# Designing a minibinder against a bacterial pleckstrin homology domain-containing protein

Target sequence: MSERFAIRFGFWKWLLALLGMGPGVSDVETGPRELRVRMGWGFRTTIPASSVSGIHRDRDMWWGIGVHGWAGRWLVNGSVRGIVRIEVDPPARAWVIGVPVRLRELFVSLDDPDGFVAALSSREQVG

Starting binder: GPSDEEIQRVVRIVISAAKIMGFSDEEVREIAEQAEIFVRINPHYLGKVETIAIARARDHLRRNN

Computed backbone of the complex, before any changes:
């Protein structure tokens, strides 16, 4: 069973829509074997379920919007709020503006961050 | 940093792109305001915003031609 979680957008919504990274082309999709995250043409990853080593609510990220990262840590957000931190071990591959990068830690803004955490915690129990 | 003139040139490009892509007049106003604020806060992104806006408009015209 797969579920779709909307990436949260805020003040920058319309600029991001023009730039091709808006709500209609960005989301998080959970499936039994993998977690898929995309933000338009700017970011995409498919993380094997077995590689998701942690899922946590995180604090607001006031200094970044869009796709930002370094050293395997990537912020993919349309809003400063609703941040969930996804720990990935072993590292997954992600594509940032078409360039492959290693992904160890992903921060994503979600409309329903608590529902996302609960959904993935349930899957761990079911196996 | 970029001059006010350079910023306004890029904002005009963003406006043109938004109109080409069929955003409403109100949406275009929002896009323009957000673009100007964004590039003033993040001046090193000025060129990237310009490049992406042009590419988006060109891609839209290609798909609708």
């Amino acid at each position: 069973m797969s579920e779709r979680f909307a990436i949260r957008f805020g003040f920058w919504k319309w600029l991001l829509a023009l730039l091709g990274m808006g709500p209609g082309v960005s989301d998080v999709e959970t499936g039994p074997r993998e977690l898929r995250v995309r933000m338009g043409w700017g970011f995409r990853t498919t993380i094997p379920a077995s590689s998701v080593s942690g899922i946590h609510r995180d604090r607001d990220m006031w200094w970044g919007i869009g796709v930002h990262g370094w050293a395997g840590r990537w912020l993919v957000n349309g809003s400063v709020r609703g941040i969930v931190r996804i720990e990935v071990d072993p590292p997954a591959r992600a594509w940032v503006i078409g360039v492959p990068v290693r992904l160890r830690e992903l921060f994503v803004s979600l409309d329903d961050p608590d529902g996302f955490v609960a959904a993935l915690s349930s899957r761990e129990q079911v196996g | 940093g970029p001059s006010d003139e350079e910023i306004q040139r890029v904002v005009r490009i963003v406006i043109s792109a938004a109109k080409i892509m069929g955003f409403s007049d109100e949406e275009v106003r929002e896009i323009a305001e957000q673009a100007e604020i964004f590039v003033r806060i993040n001046p090193h992104y000025l060129g990237k915003v310009e490049t992406i806006a042009i590419a988006r408009a060109r891609d839209h015209l290609r798909r609708n031609n």

All structures and outcomes here were computed by a prediction model, and real binding may differ.

## Trial 1: V14S, N42Y

This pair gave a predicted gain and became the running best. Ser14 in helix 1 loosened contact with target Leu18. In the binder's loop, Tyr42 brushed target Trp12 and Trp62 through Ile65, where asparagine had no steady contact, and Tyr45 gained a hydrogen bond to target His68. The ring's reach may have helped.

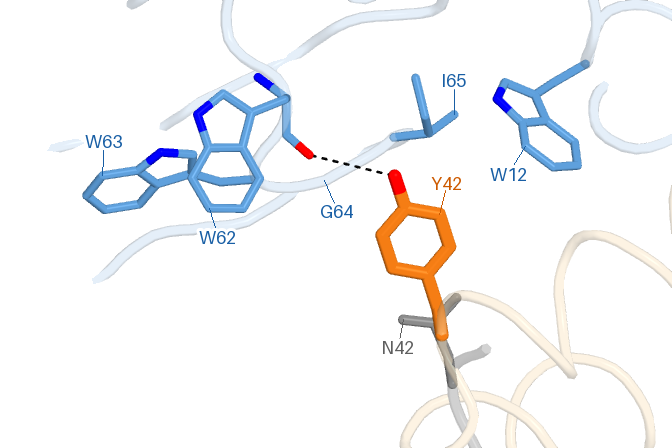
N42Y near target Trp12 and Trp62 through Ile65, with the old side chain gray, the new one orange and target residues blue. In every panel, a dashed line is a polar contact in that particular model; a bond that most other predictions lack is treated as absent in the text.

## Trial 2: A18E, I31R, V49E, R56L

Computed binding fell sharply, leaving no reliable pose. Ile31 in helix 2 had rested against target Trp14 and Leu18, while Arg56 in helix 3 had hydrogen-bonded to the target backbone at Ala17 and Leu18. Losing those bonds and placing charges beside target leucines were both plausible causes.

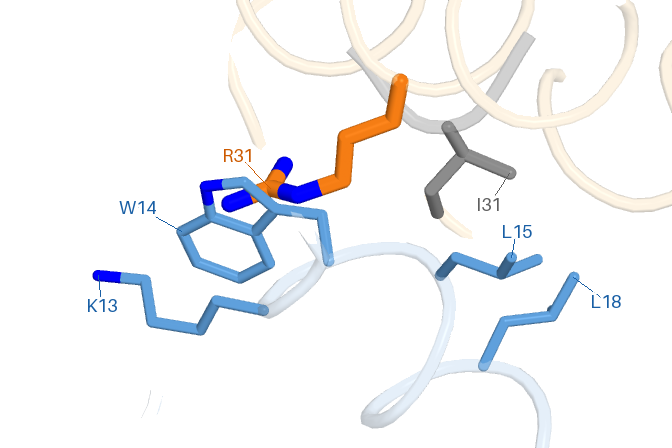
I31R overlaid on the earlier pose, near target Trp14, Leu15 and Leu18.

## Trial 3: F38I, I52W

The two mutations brought a large predicted loss, and the binder could not be placed confidently. Phe38 had covered target Trp12, Leu15 and Ile65, and Ile52 had met target Leu19 and Trp41. Both positions stayed hydrophobic, suggesting that shape mattered too.

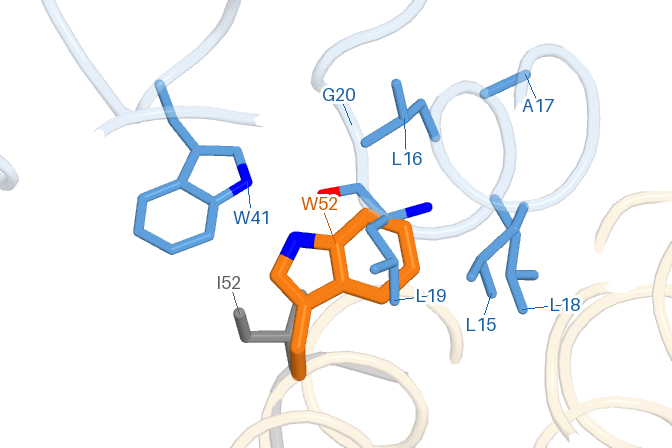
I52W overlaid on the earlier pose, near target Leu19 and Trp41.

## Trial 4: E27L, Q34N, A35K, I52V

Computed binding dropped steeply, with no dependable complex. Gln34 in helix 2 had hydrogen-bonded to the target backbone at Phe11, Trp14 and Leu15. Shortening it was one suspect, alongside a charged Lys35 beside target Leu15 and a smaller Val52 facing target Leu19.

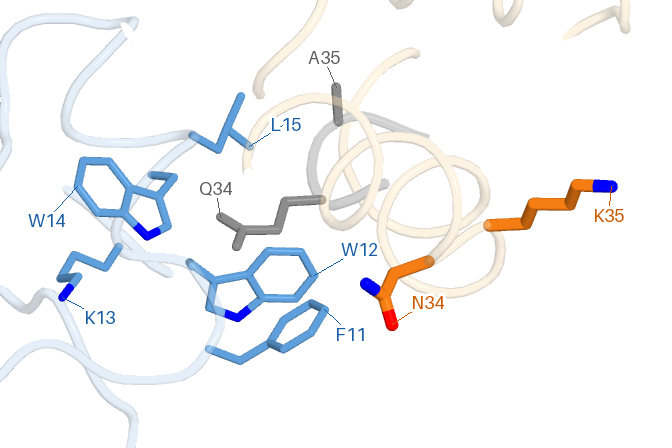
Q34N and A35K overlaid on the earlier pose, near target Phe11 through Leu15.

## Trial 5: A17L, F23Y

A large predicted loss followed. Leu17 pressed more firmly on target Leu18, but Tyr23, in the binder's first loop, kept only target Trp14 and Leu18. Both it and binder Arg56 lost their interactions with target Ala17. Added bulk or the hydroxyl may have disturbed this nonpolar patch.

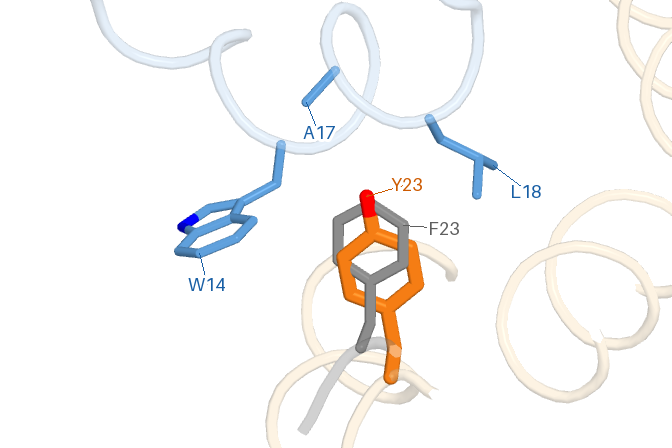
F23Y beside target Trp14, Ala17 and Leu18.

## Trial 6: S14A, Q34Y

With this pair, computed binding went down. Ala14, like serine, only grazed target Leu18. Tyr34 lay against target Phe11 and Trp12 but lacked glutamine's backbone hydrogen bonds, and binder Ile37 lost contact with Phe11. The ring may have crowded the site.

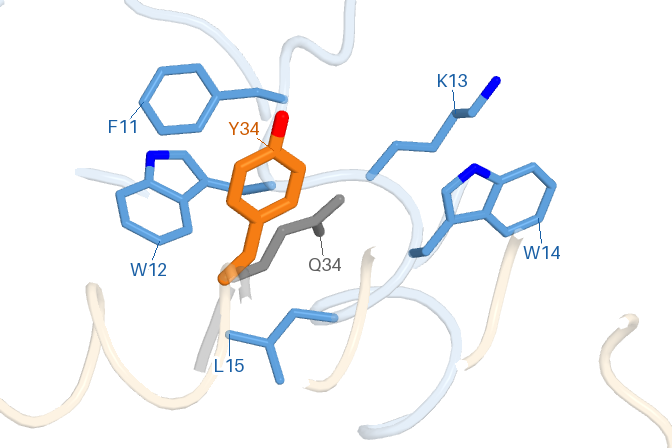
Q34Y beside target Phe11 through Leu15.

## Trial 7: Q34A, Y45N

Computed binding went up, making this the running best. Ala34 nestled against target Phe11, Trp12 and Leu15, and binder Glu33 gained contact with Phe11. Gln34's hydrogen bonds were gone, as was Tyr45's to target His68, so these were evidently dispensable. A small side chain perhaps let helix 2 sit closer.

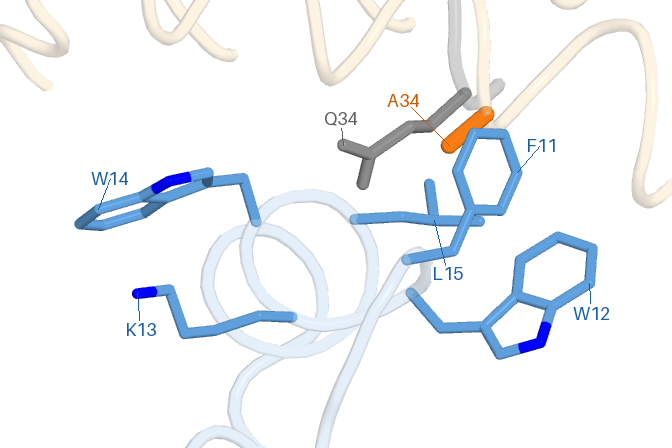
Q34A beside target Phe11 through Leu15.

## Trial 8: Y42F, R56Q

The result was a large predicted loss without a trustworthy pose. In the running best, Tyr42 lay along target Trp63 through Ile65 and hydrogen-bonded to the backbone of Trp62. Phenylalanine lacked its hydroxyl, and glutamine lacked Arg56's reach toward the target backbone, so two polar anchors may have gone together.

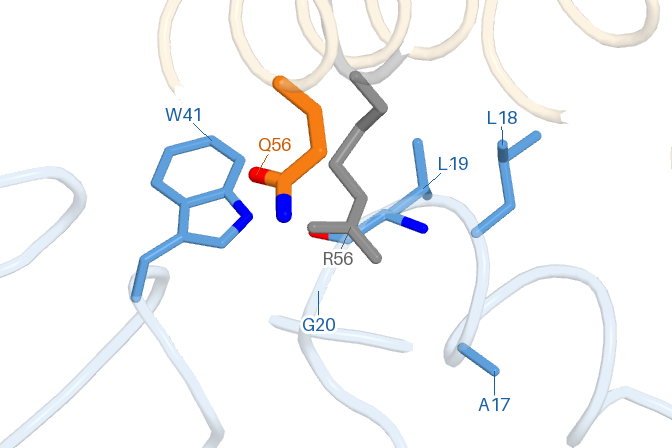
R56Q near target Ala17 through Gly20 and Trp41.

## Trial 9: E27F, E30K, I31Q, F38W

These helix 2 mutations sent computed binding far down and left the pose uncertain. Binder positions 27, 30 and 31 had all touched target Trp14. Polar Gln31 may have suited that hydrophobic surface poorly, or Trp38 may have been too large beside target Trp12 and Leu15.

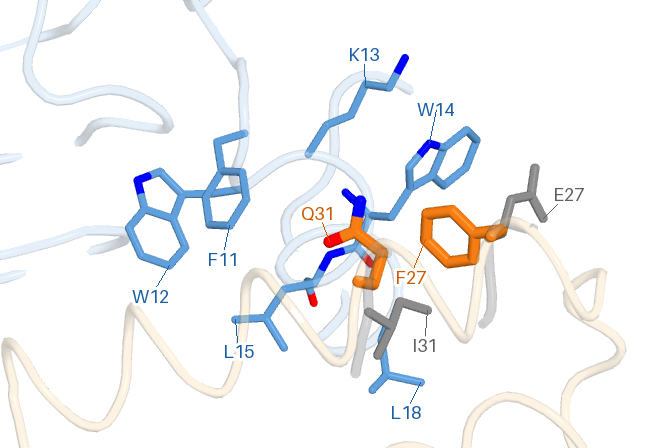
I31Q and E27F overlaid on the earlier pose, near target Trp14, Leu15 and Leu18.

## Trial 10: E27Q, A35Y, I41V, Y42R

This set produced a predicted loss. Gln27 still met target Trp14 and Tyr35 leaned on target Leu15, but binder Phe38 lost Leu15 and Ile65. Val41 no longer reached target Trp12, and Arg42 only skimmed target Trp63 and His68. Weaker packing around the end of helix 2 probably contributed.

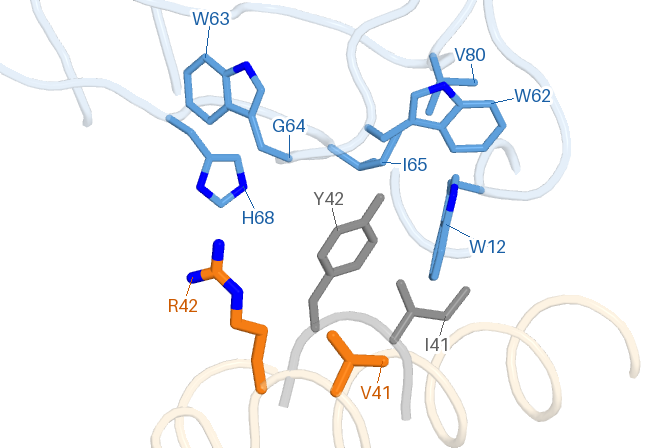
Y42R and I41V near target Trp12, Trp62 through Ile65 and His68.

## Trial 11: E30F, Y42D

Computed binding declined. Phe30 touched target Trp14 as glutamate had, whereas Asp42 made no lasting contact. The likelier cause was the loss of tyrosine's packing and hydrogen bond along the target's Trp62 loop, which a short, charged side chain could not replace.

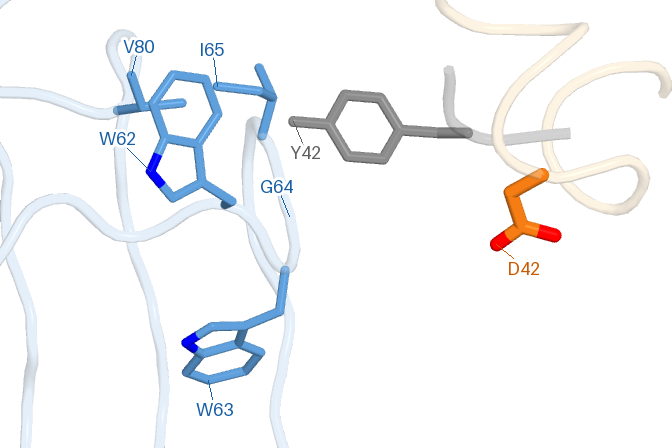
Y42D near target Trp62 through Ile65.

## Trial 12: A18Y, I41V

The predicted loss was large, and no convincing pose emerged. Ala18 in helix 1 had lightly touched target Leu18, perhaps leaving too little room for tyrosine. Val41 also shortened a side chain that had rested on target Trp12.

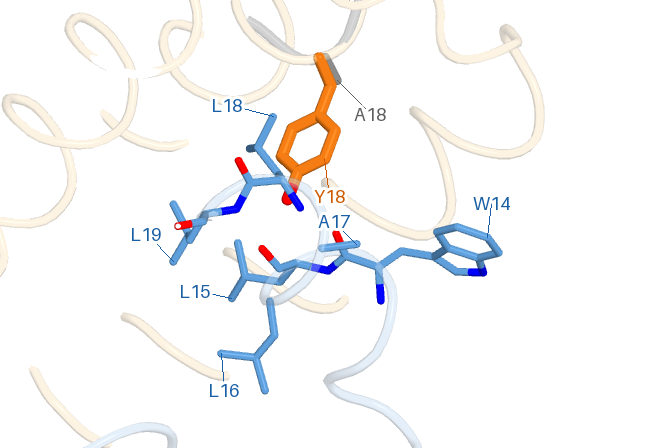
A18Y overlaid on the earlier pose, near target Trp14 through Leu19.

## Trial 13: F23K, I41E, A55T, R56V

Computed binding plunged, and the binder's placement was unresolved. Lys23 and Glu41 put charges where hydrophobic residues had met target Trp14 and Trp12, respectively, while Val56 could not supply arginine's hydrogen bonds. Any of these might have been costly; Ala55 had made no steady contact.

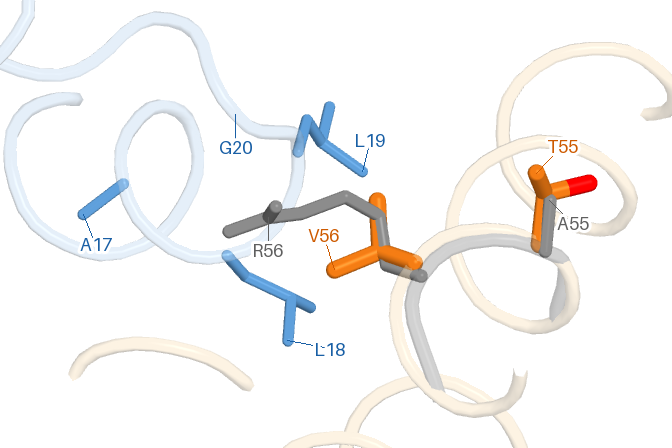
R56V and A55T overlaid on the earlier pose, near target Ala17 through Gly20.

## Trial 14: A53Y, R56E

This helix 3 pair caused a large predicted loss, with no credible pose. Tyr53 added bulk where alanine had grazed target Leu18 and Leu19. Glu56 replaced a hydrogen-bond donor with a negative charge, probably a poor partner for the target's backbone carbonyls.

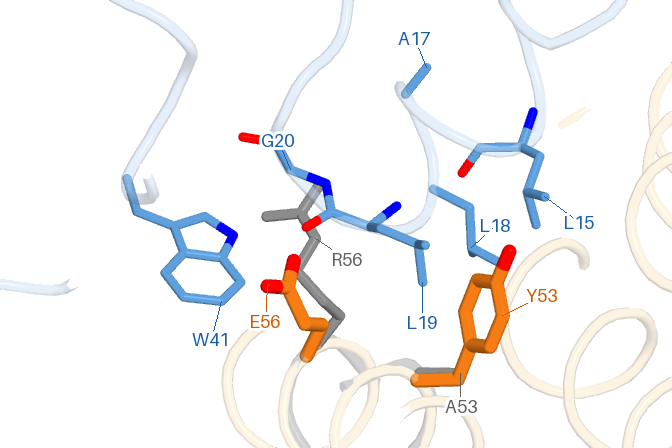
R56E and A53Y overlaid on the earlier pose, near target Ala17 through Gly20.

## Trial 15: E27D, I31V

Here computed binding went down. Asp27 gained a hydrogen bond to target Trp14, but Val31 lost isoleucine's contacts with target Leu15 and Leu18. Binder Phe38 and Tyr42 also slipped off target Ile65. The new bond apparently did not make up for thinner packing.

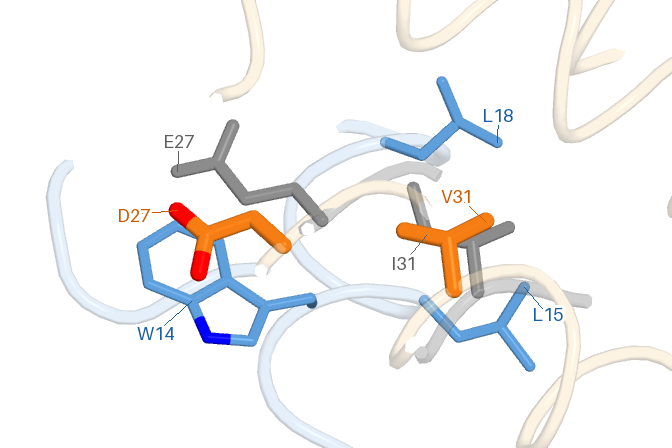
I31V and E27D beside target Trp14, Leu15 and Leu18.

## Trial 16: E27D, E30P, I31L, N45Q

The combination gave a predicted loss, although Gln45 hydrogen-bonded to target His68. Asp27 stayed against target Trp14, Leu31 missed target Leu15, and Pro30 scarcely reached Trp14. Proline may also have strained helix 2.

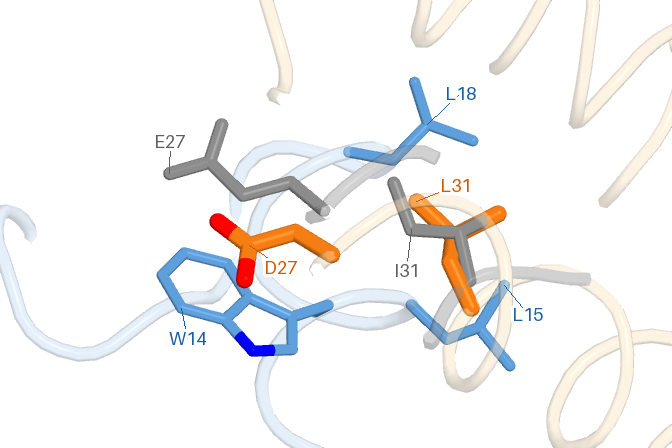
I31L and E27D beside target Trp14, Leu15 and Leu18.

## Trial 17: E30K, I37V, V39A, I41M

These mutations yielded a predicted gain and were kept. Lys30 retained target Trp14, Val37 retained target Phe11 and Trp12, and position 39 stayed off the interface. Met41 bridged target Trp12 and Trp62, and binder Tyr42 gained Trp12, although contacts from Phe38 to target Ile65 and Tyr42 to target Trp63 lapsed. Methionine's flexible reach may have helped, but it was not tested alone.

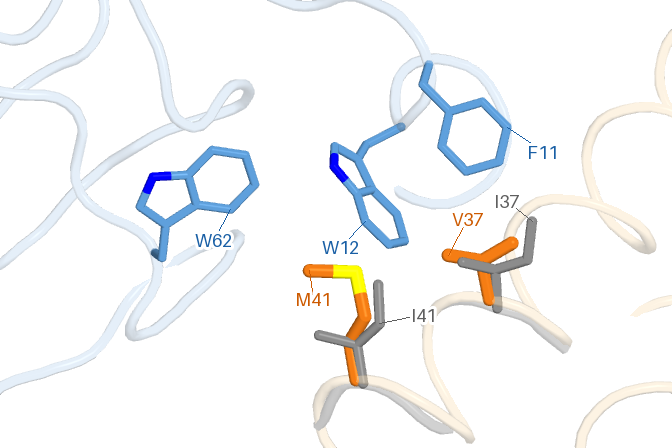
I37V and I41M beside target Phe11, Trp12 and Trp62.

## Final design

The best design came from trial 17 and carried V14S, E30K, Q34A, I37V, V39A, I41M, N42Y and Y45N. Its computed binding was far above that of the starting binder, and its interface was predicted with confidence.

Final sequence: GPSDEEIQRVVRISISAAKIMGFSDEEVRKIAEAAEVFARMYPHNLGKVETIAIARARDHLRRNN

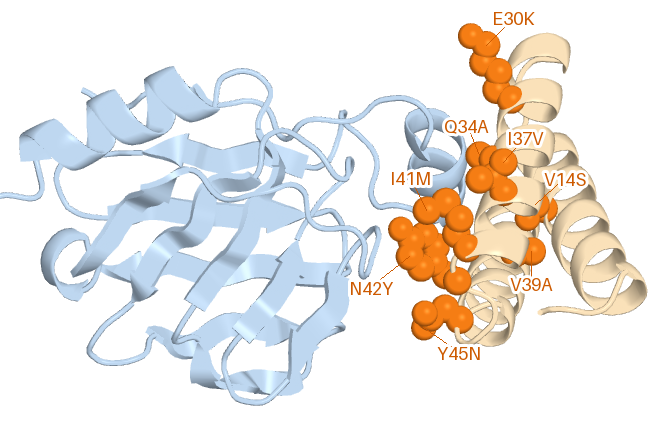
The final complex, with the target pale blue, the binder pale orange and side chains that differ from the start as orange spheres.

## What the predictions favor

The predictions favored close hydrophobic packing on the target's Phe11 through Leu19 stretch, though every trial combined mutations, so individual preferences remain inferences. Binder Phe23 and Ile31 covered target Trp14 and Leu18, Phe38 covered Trp12 and Leu15, and Ile52 met Leu19 and Trp41. A small residue suited binder position 34, with valine or isoleucine at 37 and a long nonpolar side chain at 41.

Binder Tyr42 and Arg56 each combined packing with a hydrogen bond to the target backbone, at Trp62 and Leu18 respectively, and every variant replacing either showed a predicted loss. Position 30 accepted either charge, and a hydrogen bond to target His68 was unnecessary.

The predictions argued against charges at the binder's hydrophobic positions, bulky rings at 18, 34, 52 or 53, and shorter side chains at 31 or 41.